The binder, an antibody Fv, covered a patch of a bacterial peptidase that ran from an arginine-bearing helix, past an acidic stretch and a largely nonpolar loop, to a short strand. Every structure and outcome described here was computed, and none was measured.

Target: MNPMLVSRFRRILALLESAETLEDMNLPGLCLHQLKGNRRGTWAVKVSGNWHVTFRLKEGDIIDVDYEDYH

Starting design: VH: EVQLVESGPALVKPTQTLTLTCSFSGFSLSEPNIALSWIRQPPGKALEWLALIINSSSSPYITYSSSLKTRLTISKDTSKSQVVLTMTNMDPVDTATYYCARWQKDEETLAWALDLWGRGTLVTVSS VL: QPVLTQPPSASGTPGQRVTISCSGSSSNIGDYDVSWYQQVPGTAPKLLIYGNSYRASGVPDRFSGSKSATSASLAISGLQSEDEADYYCAANDNRDIGKVVFGGGTKLTVL

Modelled complex:
């Protein structure tokens, strides 16, 4: 992985760890969005290209953090 | 009526600290999909982004231009609908018009853009 | 740090179509939407295009934007004398969250 993308990935994880609400992830350049269809309730932010960090919310907590190729 | 107004000194001496205030009305930084940036433009030259501040649950999210981050501090004054930028160790090359501008995220397209700009304030750095 | 590259100048005569290019990289235009700003001399910039191709409110439909790979283009059809201005592209950059890069600007002259 490009060293710059490793740094970006780490910053996204730090934001997720400190986030108290979904709106804490609603920043320019993260492209926060909800997944469609049977994945409704899962949210994504962009790392680079098609690669995203996905997560869910449960009672204000961010859970099920994963790194996915998104298309 | 939605607007942004920049204020601060027109003249600053080299090595001094510049303090600029962006006063806004007709919207709140606590609204979703809203952020503010400072952008500057030296006379006859291109726009240069300086900083972003956006509201968050506990403390605002703030980021700075990498080349200037050691000289910049941005903060908000929630009681006055103001955002304040300070820039230390001013130099004649920092002479520019300084703009405050609002980021708005469009809910349909999810795109962010600077949809509202103040008129700018010219800061001259000279002995 | 990558800078979006625009031609420093462009020109056309009334009624012509003019395009202004904006060249970036995978770290900015390749991953993020492009916005375009018009700046009439002596005034603040004004949003023209957001989300690569959507016109801001009040912008005539003779302004259009597009993006392909790591480049973007602003087109102005039916050129008018009041279109004489500086034009800037902008995008986020993946090197920091919330980071923005601008193009160097294009001075459009209407002959």
């Amino acid at each position: 992985m490009n060293p710059m993308l490793v740094s970006r990935f780490r910053r996204i994880l730090a934001l997720l760890e400190s986030a108290e609400t979904l709106e804490d992830m609603n920043l320019p350049g993260l492209c926060l969005h909800q997944l469609k269809g049977n994945r409704r309730g899962t949210w994504a932010v962009k790392v680079s290209g098609n690669w995203h960090v996905t997560f869910r919310l449960k009672e204000g907590d961010i859970i099920d953090v994963d790194y996915e190729d998104y298309h | 009526e939605v607007q942004l107004v920049e204020s601060g000194p027109a003249l600053v001496k080299p090595t001094q600290t510049l303090t600029l205030t962006c006063s806004f009305s007709g919207f709140s930084l606590s609204e979703p999909n809203i952020a503010l940036s400072w952008i500057r433009q030296p006379p006859g030259k291109a726009l240069e982004w300086l900083a972003l501040i956006i509201n968050s649950s506990s403390s605002p999210y703030i980021t700075y231009s990498s080349s200037l981050k050691t000289r910049l501090t941005i903060s908000k004054d929630t009681s006055k609908s103001q955002v304040v930028l300070t820039m230390t160790n001013m130099d004649p090359v920092d002479t520019a018009t300084y703009y405050c501008a609002r980021w708005q995220k469009d809910e349909e397209t999810l795109a962010w853009a600077l949809d509202l700009w103040g008129r700018g304030t010219l800061v001259t750095v000279s002995s | 740090q990558p800078v979006l590259t625009q031609p420093p100048s462009a020109s056309g005569t009334p009624g012509q179509r003019v395009t202004i290019s904006c060249s970036g990289s995978s770290s900015n235009i390749g991953d993020y939407d492009v916005s375009w700003y018009q700046q009439v001399p002596g005034t603040a910039p004004k949003l023209l295009i957001y989300g690569n191709s959507y016109r801001a409110s009040g912008v005539p439909d003779r302004f259009s934007g597009s993006k392909s790979a790591t480049s973007a283009s602003l087109a102005i059809s039916g050129l008018q004398s009041e279109d004489e201005a500086d034009y800037y592209c902008a995008a986020n950059d993946n090197r920091d969250i919330g980071k923005v890069v601008f193009g160097g600007g294009t001075k459009l002259t209407v002959l």

Numbering is sequential along each chain and follows no antibody scheme. H: and L: mark the binder's heavy and light chains, and target residues carry no prefix.

At the start, CDR-L3 lay against the helix around Arg8 and Arg11, while CDR-H2 met Glu20, Thr21 and Asp24. Both chains converged on the loop from Asn26 to Cys31, and CDR-L1 reached the strand at Lys46 and Ser48.

## Trial 1: H:S57K

With H:S57K, the design was predicted to bind worse. H:Ser57 had rested against Glu20 and hydrogen-bonded to Thr21 and Asp24. Lysine only grazed the latter two, and neighbouring H:Ser56 also lost its bond to Asp24. A positive charge was apparently no substitute for a small, well-placed hydroxyl, even beside acidic residues. The starting design was kept.

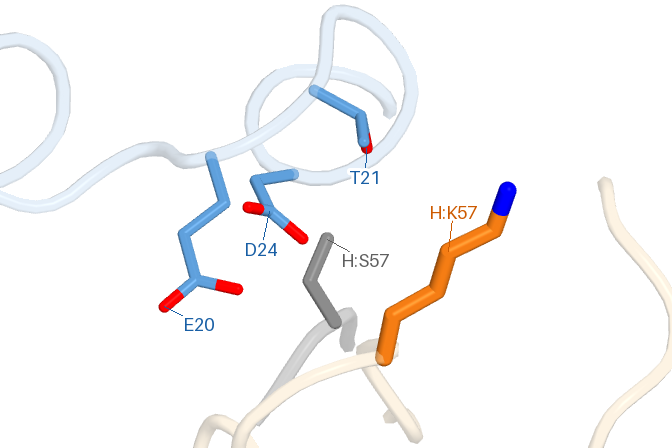
H:S57K beside Glu20, Thr21 and Asp24, with the old side chain gray, the new one orange and target residues blue. Each close-up shows one of several predicted models, with close polar atoms joined by dashes; the text counts only contacts that most of the models share.

## Trial 2: H:L52V, L:I97V, L:G98E

Combining H:L52V, L:I97V and L:G98E left predicted binding about the same, and none was retained. H:Val52 fell short of Pro28. L:Val97 kept Arg11 and Leu15 but gave up Ile12, Leu27 and Leu30, while its backbone bonded to Arg8. L:Glu98 replaced glycine's backbone bond to Pro28 with packing against Leu27 and Pro28 and a bond to the Gly29 backbone. Gains may have offset losses.

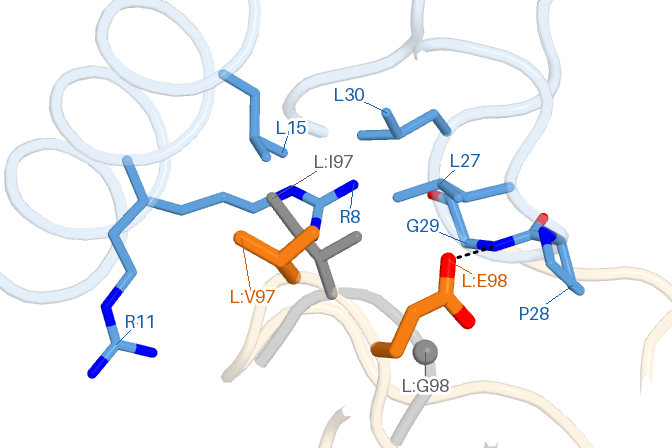
L:I97V and L:G98E among Arg8, Arg11, Leu15 and Leu27 to Leu30.

## Trial 3: L:K99L

L:K99L was predicted to stabilize the complex, giving the best design so far. Neither lysine nor leucine made lasting contact with the target, but two hydrogen bonds appeared nearby, from L:Asn92 to the Gly29 backbone and from L:Asn94 to Arg8. The benefit was probably indirect, perhaps through the way CDR-L3 settled.

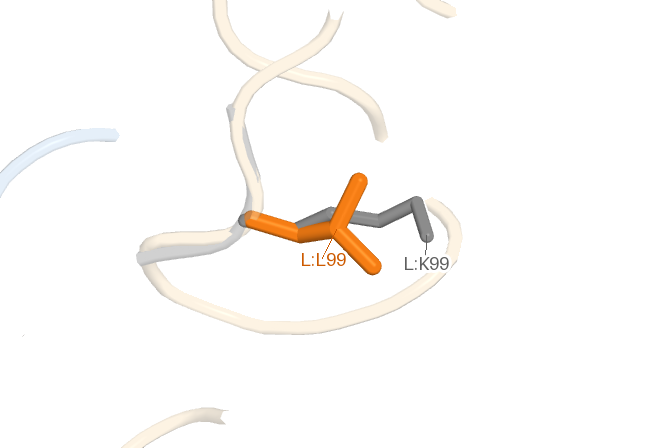
L:K99L, with no target residue near enough to draw.

## Trial 4: H:N33G

H:N33G made little difference to predicted binding and was set aside. The asparagine's hydrogen bond to Asn26 gave way to one between the glycine backbone and Glu23, and H:Lys105 gained packing against Asn26. This looked like an even trade.

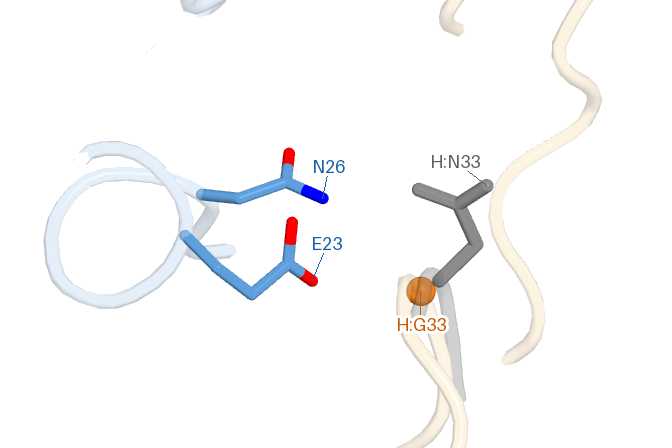
H:N33G near Glu23 and Asn26.

## Trial 5: L:Y32D

Predicted stability hardly moved with L:Y32D, so tyrosine stayed. It had hydrogen-bonded to Arg8 and the Gly29 backbone and lain against Gly29 and Cys31, whereas aspartate merely brushed Gly29. Those tyrosine contacts seemed to contribute less than their extent suggested.

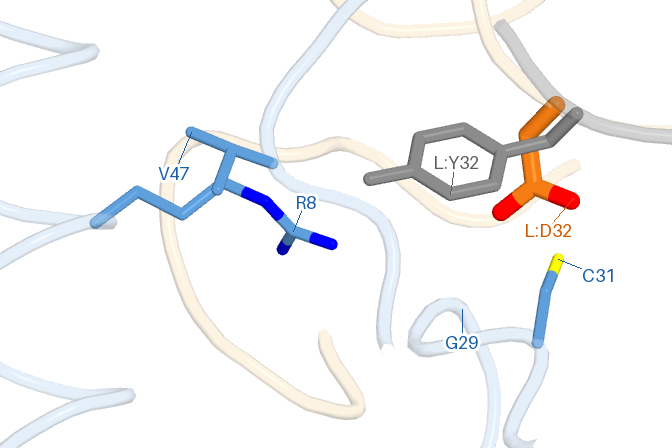
L:Y32D with Arg8, Gly29, Cys31 and Val47.

## Trial 6: H:P32F

The H:P32F variant was predicted to bind about as well as the best design so far and was not adopted. Phenylalanine leaned on Glu23, which proline had scarcely reached. An aromatic ring may gain little from covering a charged side chain.

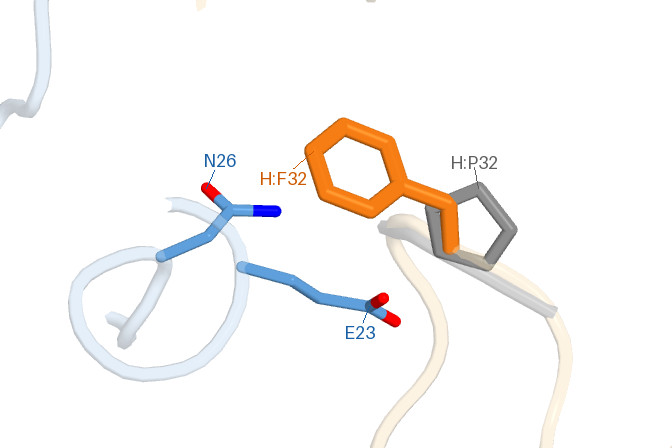
H:P32F next to Glu23 and Asn26.

## Trial 7: L:D96K

L:D96K was predicted to destabilize the complex greatly and was discarded. L:Asp96 had formed a salt bridge with Arg11. Lysine made almost no contact there, and the bond from L:Asn94 to Arg8 also disappeared. The likely cause was the lost ion pair, compounded by placing a positive charge beside the helix's arginines.

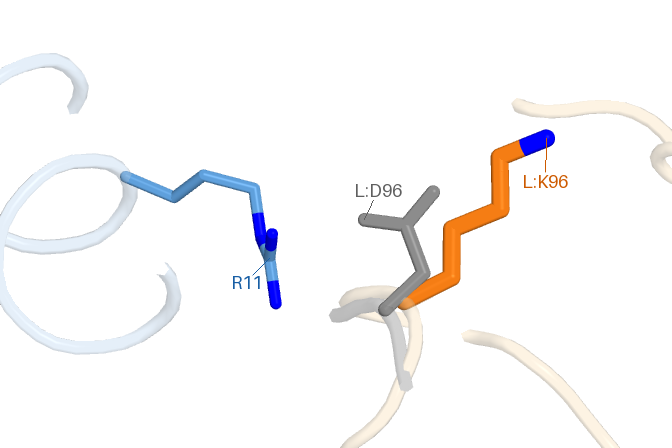
L:D96K beside Arg11.

## Trial 8: H:S58K, L:D31H, L:D96E

Together, H:S58K, L:D31H and L:D96E gave a design predicted to bind far worse, and all were dropped. H:Lys58 formed a salt bridge with Glu20, which serine had hardly touched. L:His31 preserved the hydrogen bonds around the strand but lost aspartate's salt bridge to Lys46. L:Glu96, though still negative, lost the bridge to Arg11, suggesting that length mattered as well as charge. The cost could not be assigned to one edit.

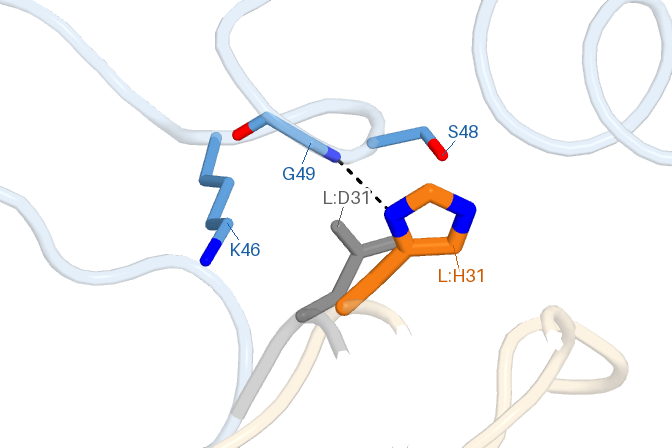
L:D31H with Lys46, Ser48 and Gly49.

## Trial 9: H:S56D

H:S56D was predicted to destabilize the complex, so serine remained. Its hydrogen bond to Asp24 vanished with the edit, and H:Ser57 let go of Glu20 and Thr21. A hydroxyl can donate a hydrogen bond to a carboxylate, whereas a second carboxylate was probably repelled.

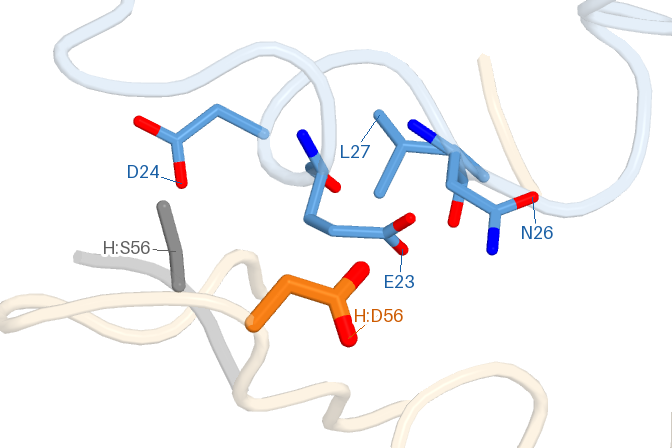
H:S56D near Glu23, Asp24, Asn26 and Leu27.

## Trial 10: L:S27F

L:S27F brought no appreciable change in predicted binding and was left out. Phenylalanine packed against Met4, where serine had made only glancing contact. The nonpolar pairing was chemically reasonable, but perhaps too peripheral to matter.

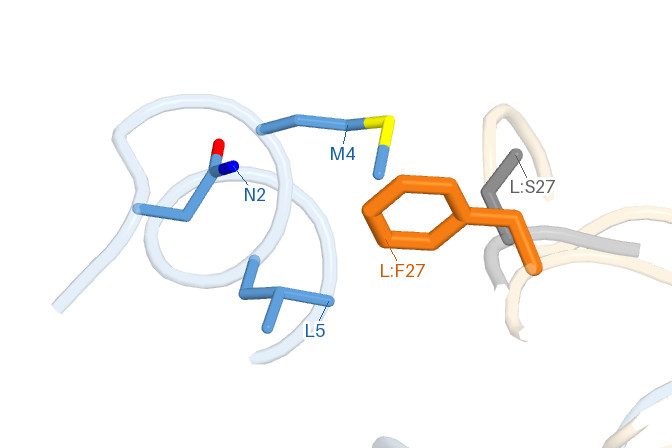
L:S27F alongside Asn2, Met4 and Leu5.

## Trial 11: H:S57K, H:L110W, H:W112I

A design carrying H:S57K, H:L110W and H:W112I was predicted to bind far worse and was rejected. Its placement on the target was too uncertain for new contacts to be read. Previously, H:Ser57 had bonded to Thr21 and Asp24, H:Leu110 had skimmed Leu32 and His33, and H:Trp112 had covered Asn26, Leu27 and Pro28. H:S57K had already been unfavorable alone, and removing the broad H:Trp112 ring may have added to the damage.

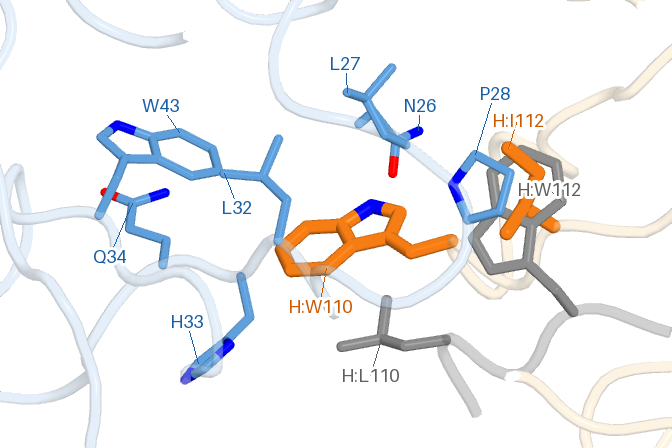
H:W112I and H:L110W with Asn26 to Pro28, Leu32 and His33.

## Trial 12: H:L52Y, L:D96E, L:I97D

H:L52Y, L:D96E and L:I97D were jointly predicted to destabilize the complex severely, and none was kept. H:Tyr52 touched Pro28 as leucine had. L:Glu96 again failed to bridge to Arg11. L:Asp97 took over that bridge but lost isoleucine's packing with Ile12, Leu15, Leu27 and Leu30. Putting a charge beside this nonpolar cluster was plausibly costly, although that edit was not tested alone.

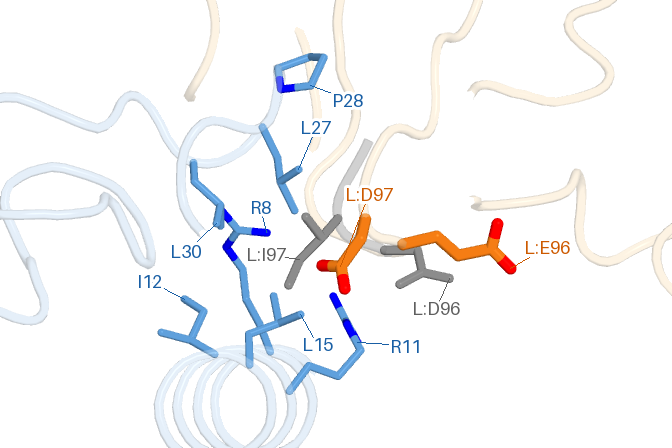
L:I97D and L:D96E amid Arg11, Ile12, Leu15, Leu27 and Leu30.

## Trial 13: H:N33G, H:I54A, H:E108K

With H:N33G, H:I54A and H:E108K, the Fv was predicted to bind better and became the best design so far. H:Gly33 again exchanged the Asn26 bond for a backbone bond to Glu23. H:Ala54 largely surrendered isoleucine's contact with Leu27, and neither H:Glu108 nor H:Lys108 engaged the target steadily. Elsewhere, H:Trp103 and L:Asn92 gained contact with Pro28, so smaller side chains may have let the binder settle around it. The glycine edit had been neutral alone, and no single edit could be credited.

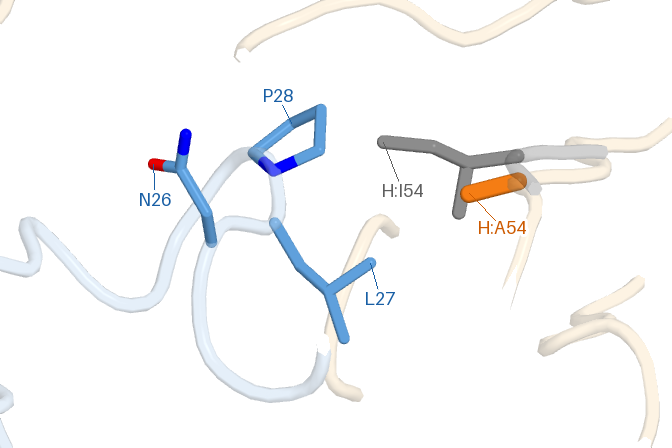
H:I54A near Asn26, Leu27 and Pro28.

## Trial 14: H:Y61M, H:W112H, L:G98M

The combination of H:Y61M, H:W112H and L:G98M was predicted to bind much worse and went no further. H:Met61 kept tyrosine's contact with Leu27 and added Leu15. H:His112 held Pro28 but lost Asn26 and Leu27, while L:Met98 traded glycine's backbone bond to Pro28 for packing against Leu27 and Pro28. Bonds from the CDR-H2 serines to Asp24 and Thr21 were also lost. Since L:Gly98 had been replaced without net cost in trial 2, the smaller ring of H:His112 was a reasonable, unproven suspect.

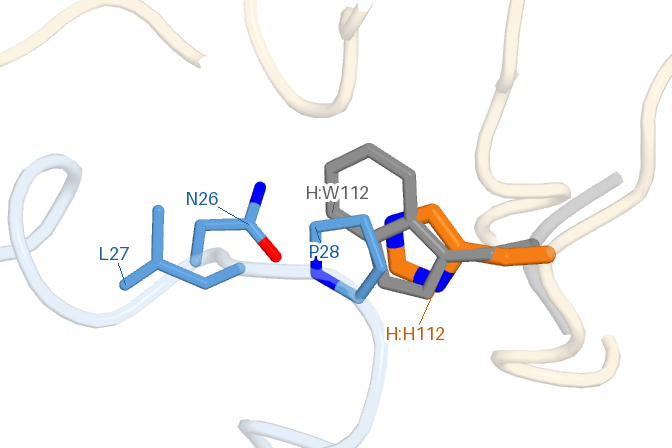
H:W112H with Asn26, Leu27 and Pro28.

## Trial 15: L:R95L

L:R95L was essentially neutral for predicted stability and was not carried forward. Arginine's contact with Met4 was replaced by a bond from the leucine backbone to Arg11. L:Asn94 picked up Met4, possibly compensating, while L:Tyr32 lost its Gly29 bond and Cys31 contact.

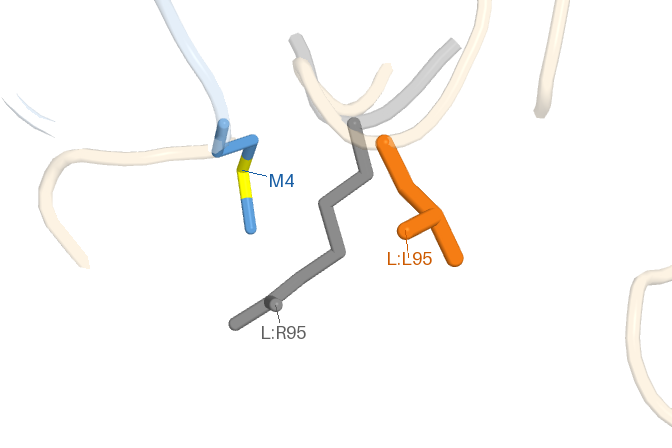
L:R95L beside Met4.

## Trial 16: L:Y32H

L:Y32H was predicted to stabilize the complex and was retained. Histidine still lay against Gly29 but lacked tyrosine's hydrogen bonds and its contact with Cys31. L:Ser27 and L:Asn94 gained packing against Met4, while L:Asp31 lost its salt bridge to Lys46. These contacts did not clearly explain the improvement.

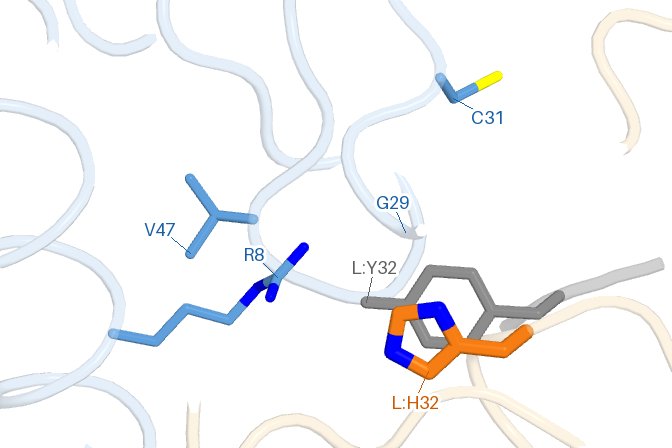
L:Y32H with Arg8, Gly29, Cys31 and Val47.

## The resulting design

The overall best design came from trial 16 and carried H:N33G, H:I54A, H:E108K, L:Y32H and L:K99L. It was predicted to bind far better than the start, with a confidently modelled interface.

Final design: VH: EVQLVESGPALVKPTQTLTLTCSFSGFSLSEPGIALSWIRQPPGKALEWLALIANSSSSPYITYSSSLKTRLTISKDTSKSQVVLTMTNMDPVDTATYYCARWQKDEKTLAWALDLWGRGTLVTVSS VL: QPVLTQPPSASGTPGQRVTISCSGSSSNIGDHDVSWYQQVPGTAPKLLIYGNSYRASGVPDRFSGSKSATSASLAISGLQSEDEADYYCAANDNRDIGLVVFGGGTKLTVL

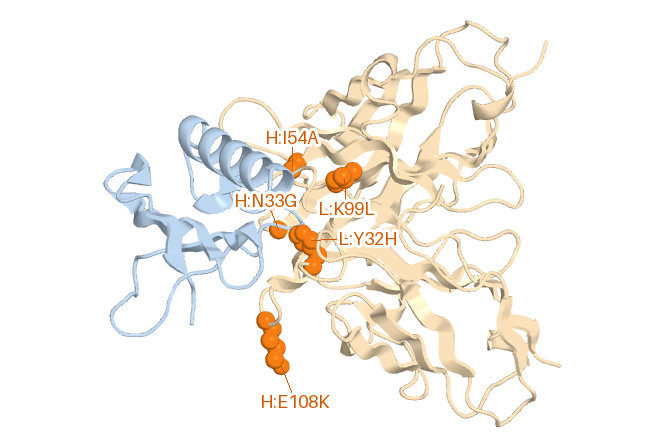
The whole final complex, with the target pale blue, the binder pale orange and side chains that differ from the start as orange spheres.

At the helix, the predictions favored a short acidic side chain, L:Asp96, paired with Arg11, and a nonpolar one, L:Ile97, against Ile12, Leu27 and Leu30. They favored the broad aromatic H:Trp112 over Asn26 to Pro28, and the small hydroxyls of H:Ser56 and H:Ser57 at Thr21 and Asp24. Support for L:Ile97 and H:Trp112 came only from combined edits. Around this core, they preferred L:His32 and L:Leu99, and H:Gly33, H:Ala54 and H:Lys108 as a group.

They disfavored charges in place of those two serines, charge reversal at L:Asp96, and combinations that lengthened that aspartate or shrank H:Trp112. Extra aromatic contact at Met4 or Glu23 brought no predicted gain.